# Tuning a helical minibinder against elongation factor P

Target, elongation factor P from the Patescibacteria group: MLSISDLKKGTVLKHSNEPFQVLSYSHSHMGRGGATVRVKVRGLISQTVLELSFKGNDKIDSADLARAKADYLYKDDHNAYFMEHDSYEQFSLPIEQVKDQLDFLKEGACVDVLIFEGKSVAISLPIKMEFDVEQTEPAVKGDTAQGSVTKSATLETGATIQVPIFVKTGDTIRVNTETREYVERVNN

Starting binder: RPMTAEELPEAAAALLAAYGLERDPDFTGAEGMYSARRKAKRLPKSVRREMLRLLKEMVKLEPAAQ

Folding the sequences together gives this model.
């Protein structure tokens, strides 16, 4: 059971007997009848994207989700494939569902799998993950119009992020997977 | 070139033996390779990458036939 105040990005609600995950959340300017909260949601089984509207007293069904650990194995044109740590069950998720997460799914990445009624329906990345830097530009030689001391780096996954100028190809760095921001260089 | 289903068990066994990993009847299947790789976190990166490559080939050849 959820209230309107519980609707945040990433919250999973039950709608038409399917788990839907909130992608975005906004207040609508109201006409007559008070404030309306609009949420954009994705069905984790159907992949349907909908907009739902709720008013202050609406009751919202929660979806009960279990969590387990899984590792990312590989992808093809349609799916990303995973294996659960303890059960050894393989599962897949459509590329469209995970495409923003793919930037951080290095081979063998450990993720949480979200399970609804025995079915693996989504993954959640660790907030911080480590990546090898495959390529980076040399330190900027005079282009500092923004006052920035950062440069582009390409991670082992192919994703591009901004890093401090002291980061070099071959370094391992920690990245916040939610904000896509450099956190620190990993020393060992 | 992708390995055949006949080559994979031998390649997996050879890799495990070369690095002194514990022999278990299950280590030649996908589950065994997965388990071995998870437990052997301190091996060189190239070895861990090869283990993952073999695992991926095993998984593709053993799609959960029910």

The site lay mostly on the target's β-strands. It mixed aromatic and greasy residues (Leu73, Tyr74, Tyr81, Met83, Tyr88) with polar and acidic ones (Asp71, His85, Gln90, Glu107, Asp132). All structures and binding effects here were computed, not measured. Mutations always refer to the binder.

## Helix 2 and the target's strands

The first candidate was p.Glu31Ile, in helix 2 of a starting design that had no reliable pose. It came out ahead in the prediction and became the working design. Ile31 rested on the target's Tyr88, whose ring probably suited an uncharged neighbour better than a carboxylate.

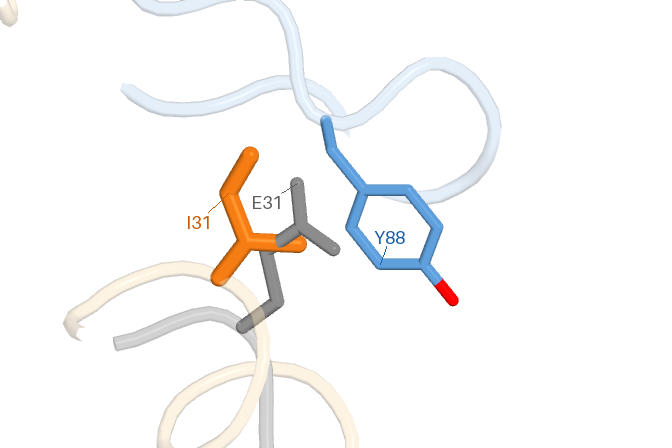
The p.Glu31Ile mutation beside target Tyr88, with the old side chain gray, the new one orange and the target blue. The close-ups each come from a single predicted structure, whose polar contacts are dashed; the text goes by what most predictions agree on, which may be fewer bonds.

Next, p.Arg37Tyr + p.Pro63Val replaced two residues with no consistent target contact. The modelled interface improved, and both were kept. Tyr37 only grazed the target's Asp71 and Gly108, and Val63 its Gln90. Such light contacts explained little, though removing a proline may have steadied helix 3.

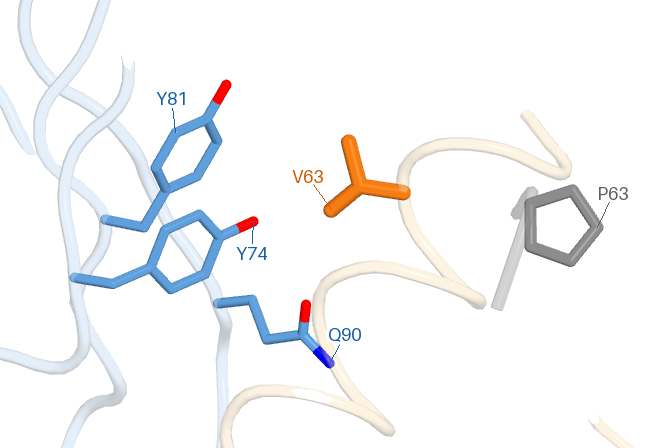
The p.Pro63Val mutation near target Tyr74, Tyr81 and Gln90, with the old binder laid onto the new pose.

In p.Thr28Ile + p.Ala30Ser, the loop threonine had no lasting contact and the alanine brushed the target's Gln90. The predicted effect was positive, so both were carried forward. Ile28 stayed clear of the target and Ser30 just reached its Met83, but binder Leu55 now packed against Leu73 and Met83. The pair may have helped indirectly, by reseating the helices.

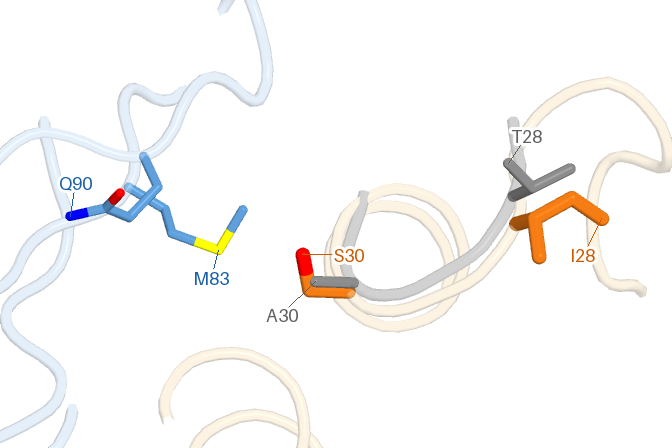
The p.Thr28Ile + p.Ala30Ser mutations, with target Met83 and Gln90.

## The faces of helices 2 and 3

Binder Lys60 lay against the target's Tyr74, and p.Lys60Leu removed its charge. This candidate came out behind in the prediction. Leucine still met Tyr74, but binder Ser35 lost Tyr88, and Leu55 lost Leu73 and Met83, suggesting a shifted pose.

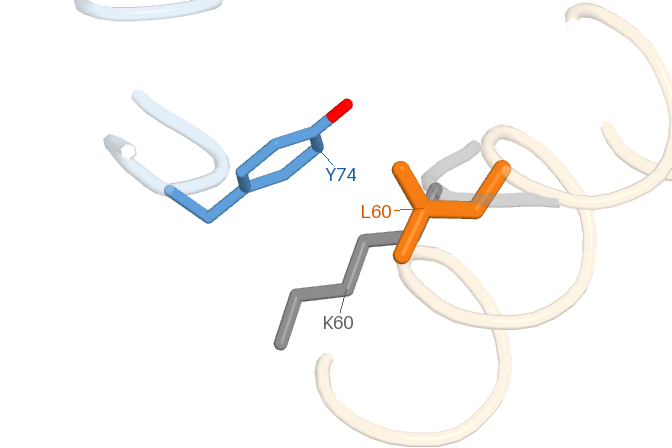
The p.Lys60Leu mutation beside target Tyr74.

With p.Phe27Arg + p.Val63Ile, the outgoing residues had packed on the target's Tyr88 and Tyr81, respectively. The prediction was essentially unchanged, and the working design stood. Arg27 made no stable contact, Ile63 touched both Tyr81 and Gln90, and binder Arg49 lost its salt bridge to Asp132. Either these changes offset each other or none mattered much.

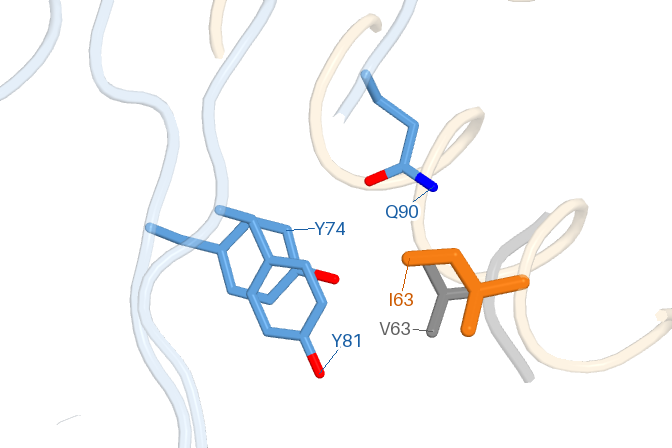
The p.Val63Ile mutation near target Tyr74, Tyr81 and Gln90.

Then came p.Tyr34Phe + p.Val59Phe. Tyr34 had hydrogen-bonded to the target's Asp71 and Met83 backbone while packing on those residues, His85 and Tyr88. Val59 had sat against Leu73, Tyr74 and Gln90. The pair was predicted to bind far worse, and no dependable pose remained. Phenylalanine lacks tyrosine's hydrogen-bonding hydroxyl and is much bulkier than valine, so either mutation could have been responsible.

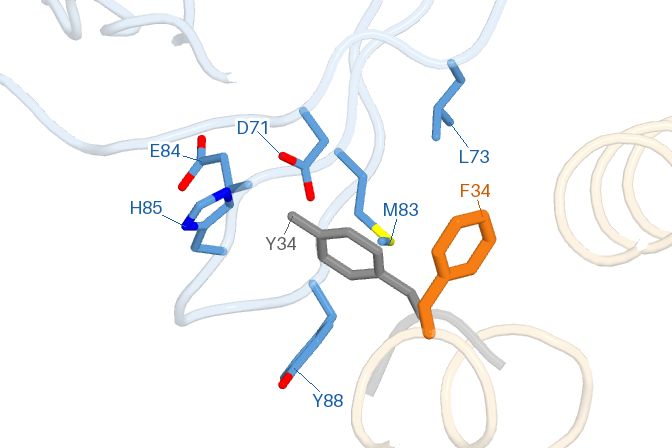
The p.Tyr34Phe mutation among target Asp71, Leu73, Met83, Glu84, His85 and Tyr88.

The candidate p.Tyr37Trp + p.Leu55Phe enlarged one residue that skimmed the target's Asp71 and Gly108 and another that packed on Leu73 and Met83. The modelled interface deteriorated sharply. Trp37 pressed more fully on its partners, but Phe55 kept only Leu73. Binder Tyr34 lost its bond to the Met83 backbone, Ser35 left Tyr88, and Val59 left Leu73. The extra bulk may have propped the helices off the surface.

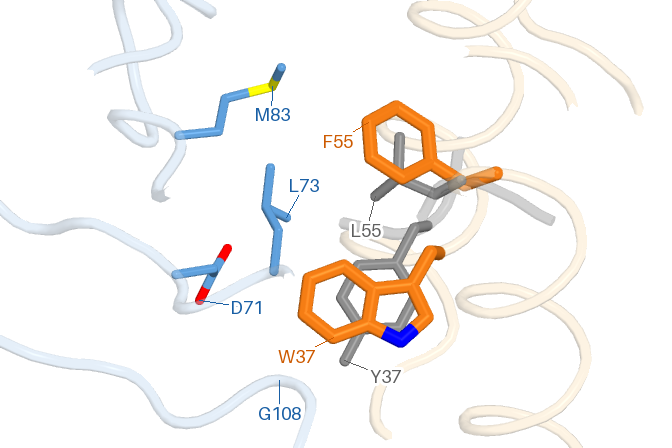
The p.Tyr37Trp + p.Leu55Phe mutations, with target Asp71, Leu73, Met83 and Gly108.

Another candidate, p.Lys60Met, returned to the lysine on the target's Tyr74. It was predicted to destabilize the complex. Methionine preserved that contact, yet binder Leu55 lost Met83, Val59 lost Leu73, and Lys56 lost its salt bridge to Glu107. Since leucine and methionine both fell short, lysine's charge may have helped position helix 3 on this acidic site, although it formed no salt bridge itself.

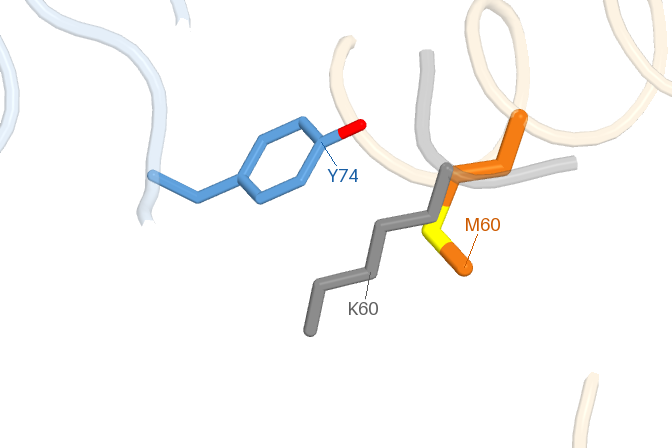
The p.Lys60Met mutation beside target Tyr74.

## Around Tyr88 and Asp71

In p.Ile31Met + p.Tyr34Pro, the isoleucine had covered the target's Tyr88 and the tyrosine had bridged Asp71 and the Met83 backbone. The predicted effect was strongly negative. Met31 found no regular partner, and Pro34 touched Met83 and Tyr88 without hydrogen bonding. Binder Phe27 and Ser35 left Tyr88, and the Arg49 salt bridge disappeared. Proline plausibly distorted helix 2 as well as removing the tyrosine's bonds.

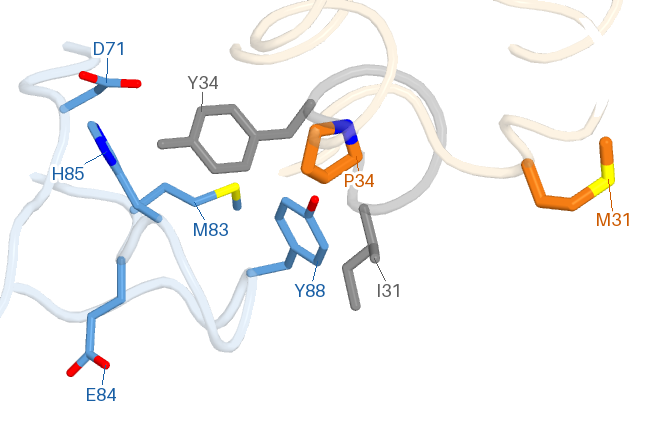
The p.Ile31Met + p.Tyr34Pro mutations, with target Asp71, Met83, Glu84, His85 and Tyr88.

On its own, p.Ile31Val shortened the side chain resting on the target's Tyr88. It finished about level in the prediction and was not adopted. Valine still reached the ring, so isoleucine's extra carbon apparently added little.

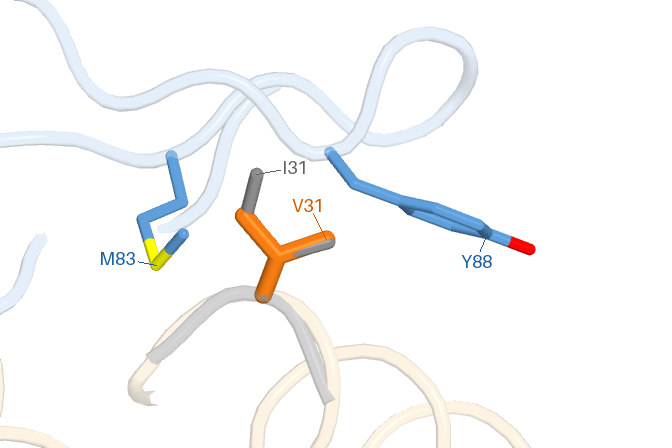
The p.Ile31Val mutation near target Met83 and Tyr88.

Next, p.Tyr34Asp + p.Val63Thr changed the tyrosine bonded to the target's Asp71 and the valine against its Tyr81. This candidate came out far behind in the prediction, with no trustworthy pose. Aspartate would lose the ring's packing and put a negative charge near Asp71. Every replacement of Tyr34 had fared badly, which pointed to it as an anchor, though it was never mutated alone.

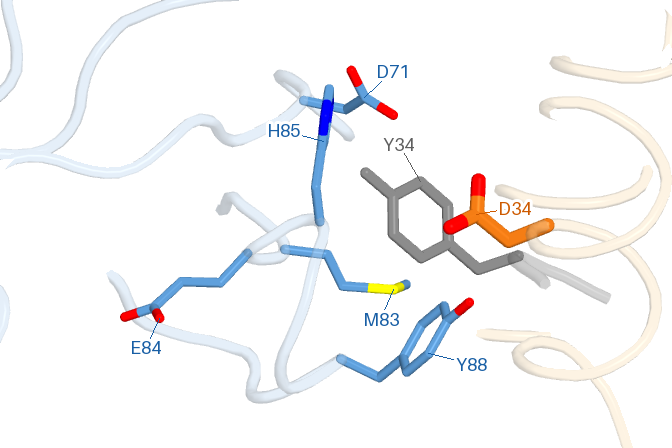
The p.Tyr34Asp mutation among target Asp71, Met83, Glu84, His85 and Tyr88.

## The rim and the His85 loop

Binder Phe27 packed on the target's Tyr88 and Arg49 paired with Asp132 before p.Phe27Leu + p.Arg49Ile replaced them. The result was predicted to bind worse. Leu27 kept Tyr88, while Ile49 merely brushed Glu107. Binder Leu55 lost Leu73 and Met83, and Val63 lost Tyr81. Because the salt bridge had vanished earlier without net cost, this loosening of helix 3 seemed the likelier explanation.

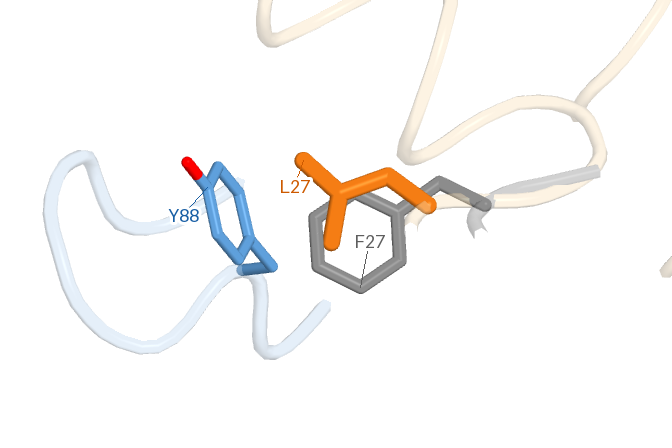
The p.Phe27Leu mutation beside target Tyr88.

The pair p.Lys56Met + p.Val63Tyr altered a lysine that lay on the target's Tyr74 and salt-bridged to Glu107, plus the valine on Tyr81. It was predicted to destabilize the complex severely. Met56 retained only Tyr74, and Tyr63 traded Tyr81 for packing and a hydrogen bond with Gln90. Binder Tyr34 lost its backbone bond, Arg49 its salt bridge, and Leu55 its hold on Leu73. The missing charge, the larger ring or both may have displaced the binder.

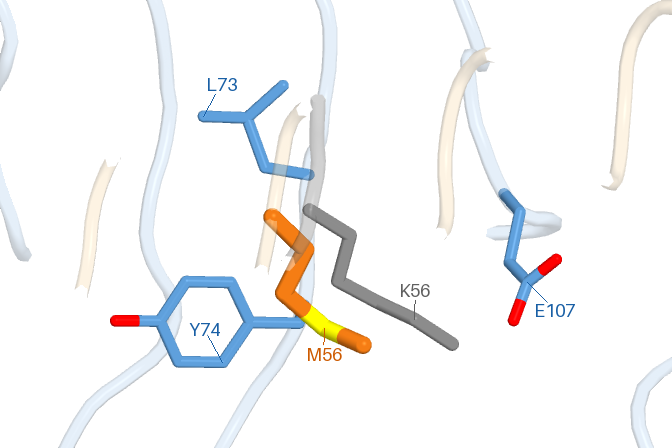
The p.Lys56Met mutation near target Leu73, Tyr74 and Glu107.

In p.Ile31Gln + p.Arg38Gln, the isoleucine had packed on the target's Tyr88, while the arginine lay on His85 and hydrogen-bonded to its backbone. The modelled interface improved, making this the working design. Both glutamines packed on Tyr88. Gln31 also bonded to its backbone, and Gln38 bonded to Tyr88 while keeping the His85 backbone bond.

Elsewhere, binder Tyr34 reached Glu84, Lys41 salt-bridged to Asp71 and Glu62 bonded to Gln90, although Arg49 let go of Asp132. Glutamine probably suited this spot because it can lie against a ring while its amide satisfies nearby polar groups.

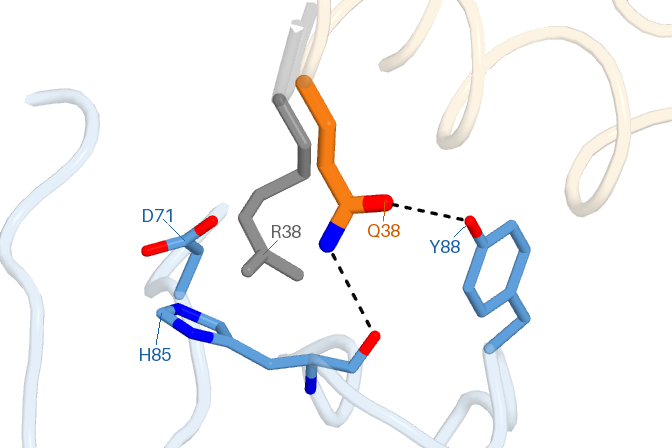
The p.Arg38Gln mutation near target Asp71, His85 and Tyr88.

With p.Ala14Arg + p.Gln38Arg, a helix 1 alanine without steady target contact changed alongside the glutamine linking His85 and Tyr88. The predicted effect was negative, so neither was kept. Arg14 stayed off the target. Arg38 bonded to and packed on His85 but abandoned Tyr88, and the binder's Lys41 and Glu62 interactions were lost. That supported glutamine at 38, although a cost from Arg14 could not be excluded.

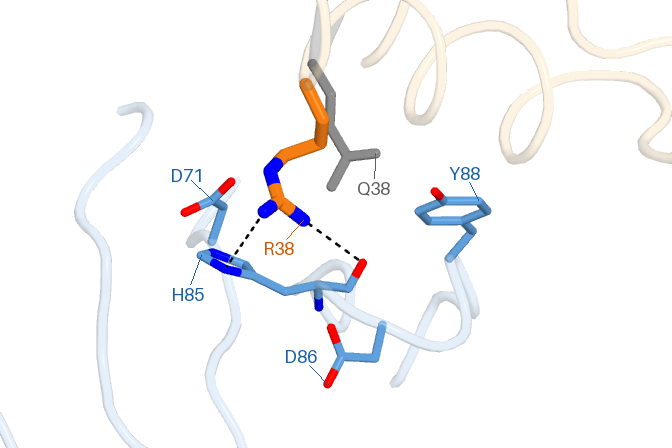
The p.Gln38Arg mutation near target Asp71, His85, Asp86 and Tyr88.

## What the target wanted

The best design carried p.Thr28Ile + p.Ala30Ser + p.Glu31Gln + p.Arg37Tyr + p.Arg38Gln + p.Pro63Val. It had a confident modelled interface and was predicted to bind far better than the start.

Final binder: RPMTAEELPEAAAALLAAYGLERDPDFIGSQGMYSAYQKAKRLPKSVRREMLRLLKEMVKLEVAAQ

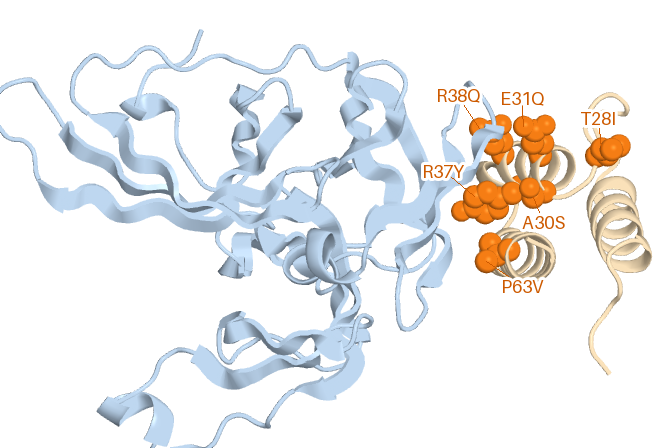
The final complex, with the target pale blue, the binder pale orange and side chains that differ from the start as orange spheres.

On binder helix 2, the predictions favored tyrosine at 34, bonded to the target's Asp71 and Met83 backbone. They favored flanking it with glutamines at 31 and 38, which both packed on and hydrogen-bonded to Tyr88.

On helix 3, they favored modest aliphatic side chains at 55, 59 and 63, covering the target's Leu73, Met83, Tyr74 and Tyr81, and lysines at 56 and 60 along Tyr74. Binder Lys41, Lys45 and Lys56 met the target's Asp71, Asp132 and Glu107, respectively.

The clearest single changes to avoid were glutamate at 31 and leucine or methionine at 60. With less certainty, since they came in pairs, the predictions also argued against replacing Tyr34, removing the charge at 56, or crowding 55, 59 and 63 with aromatic rings.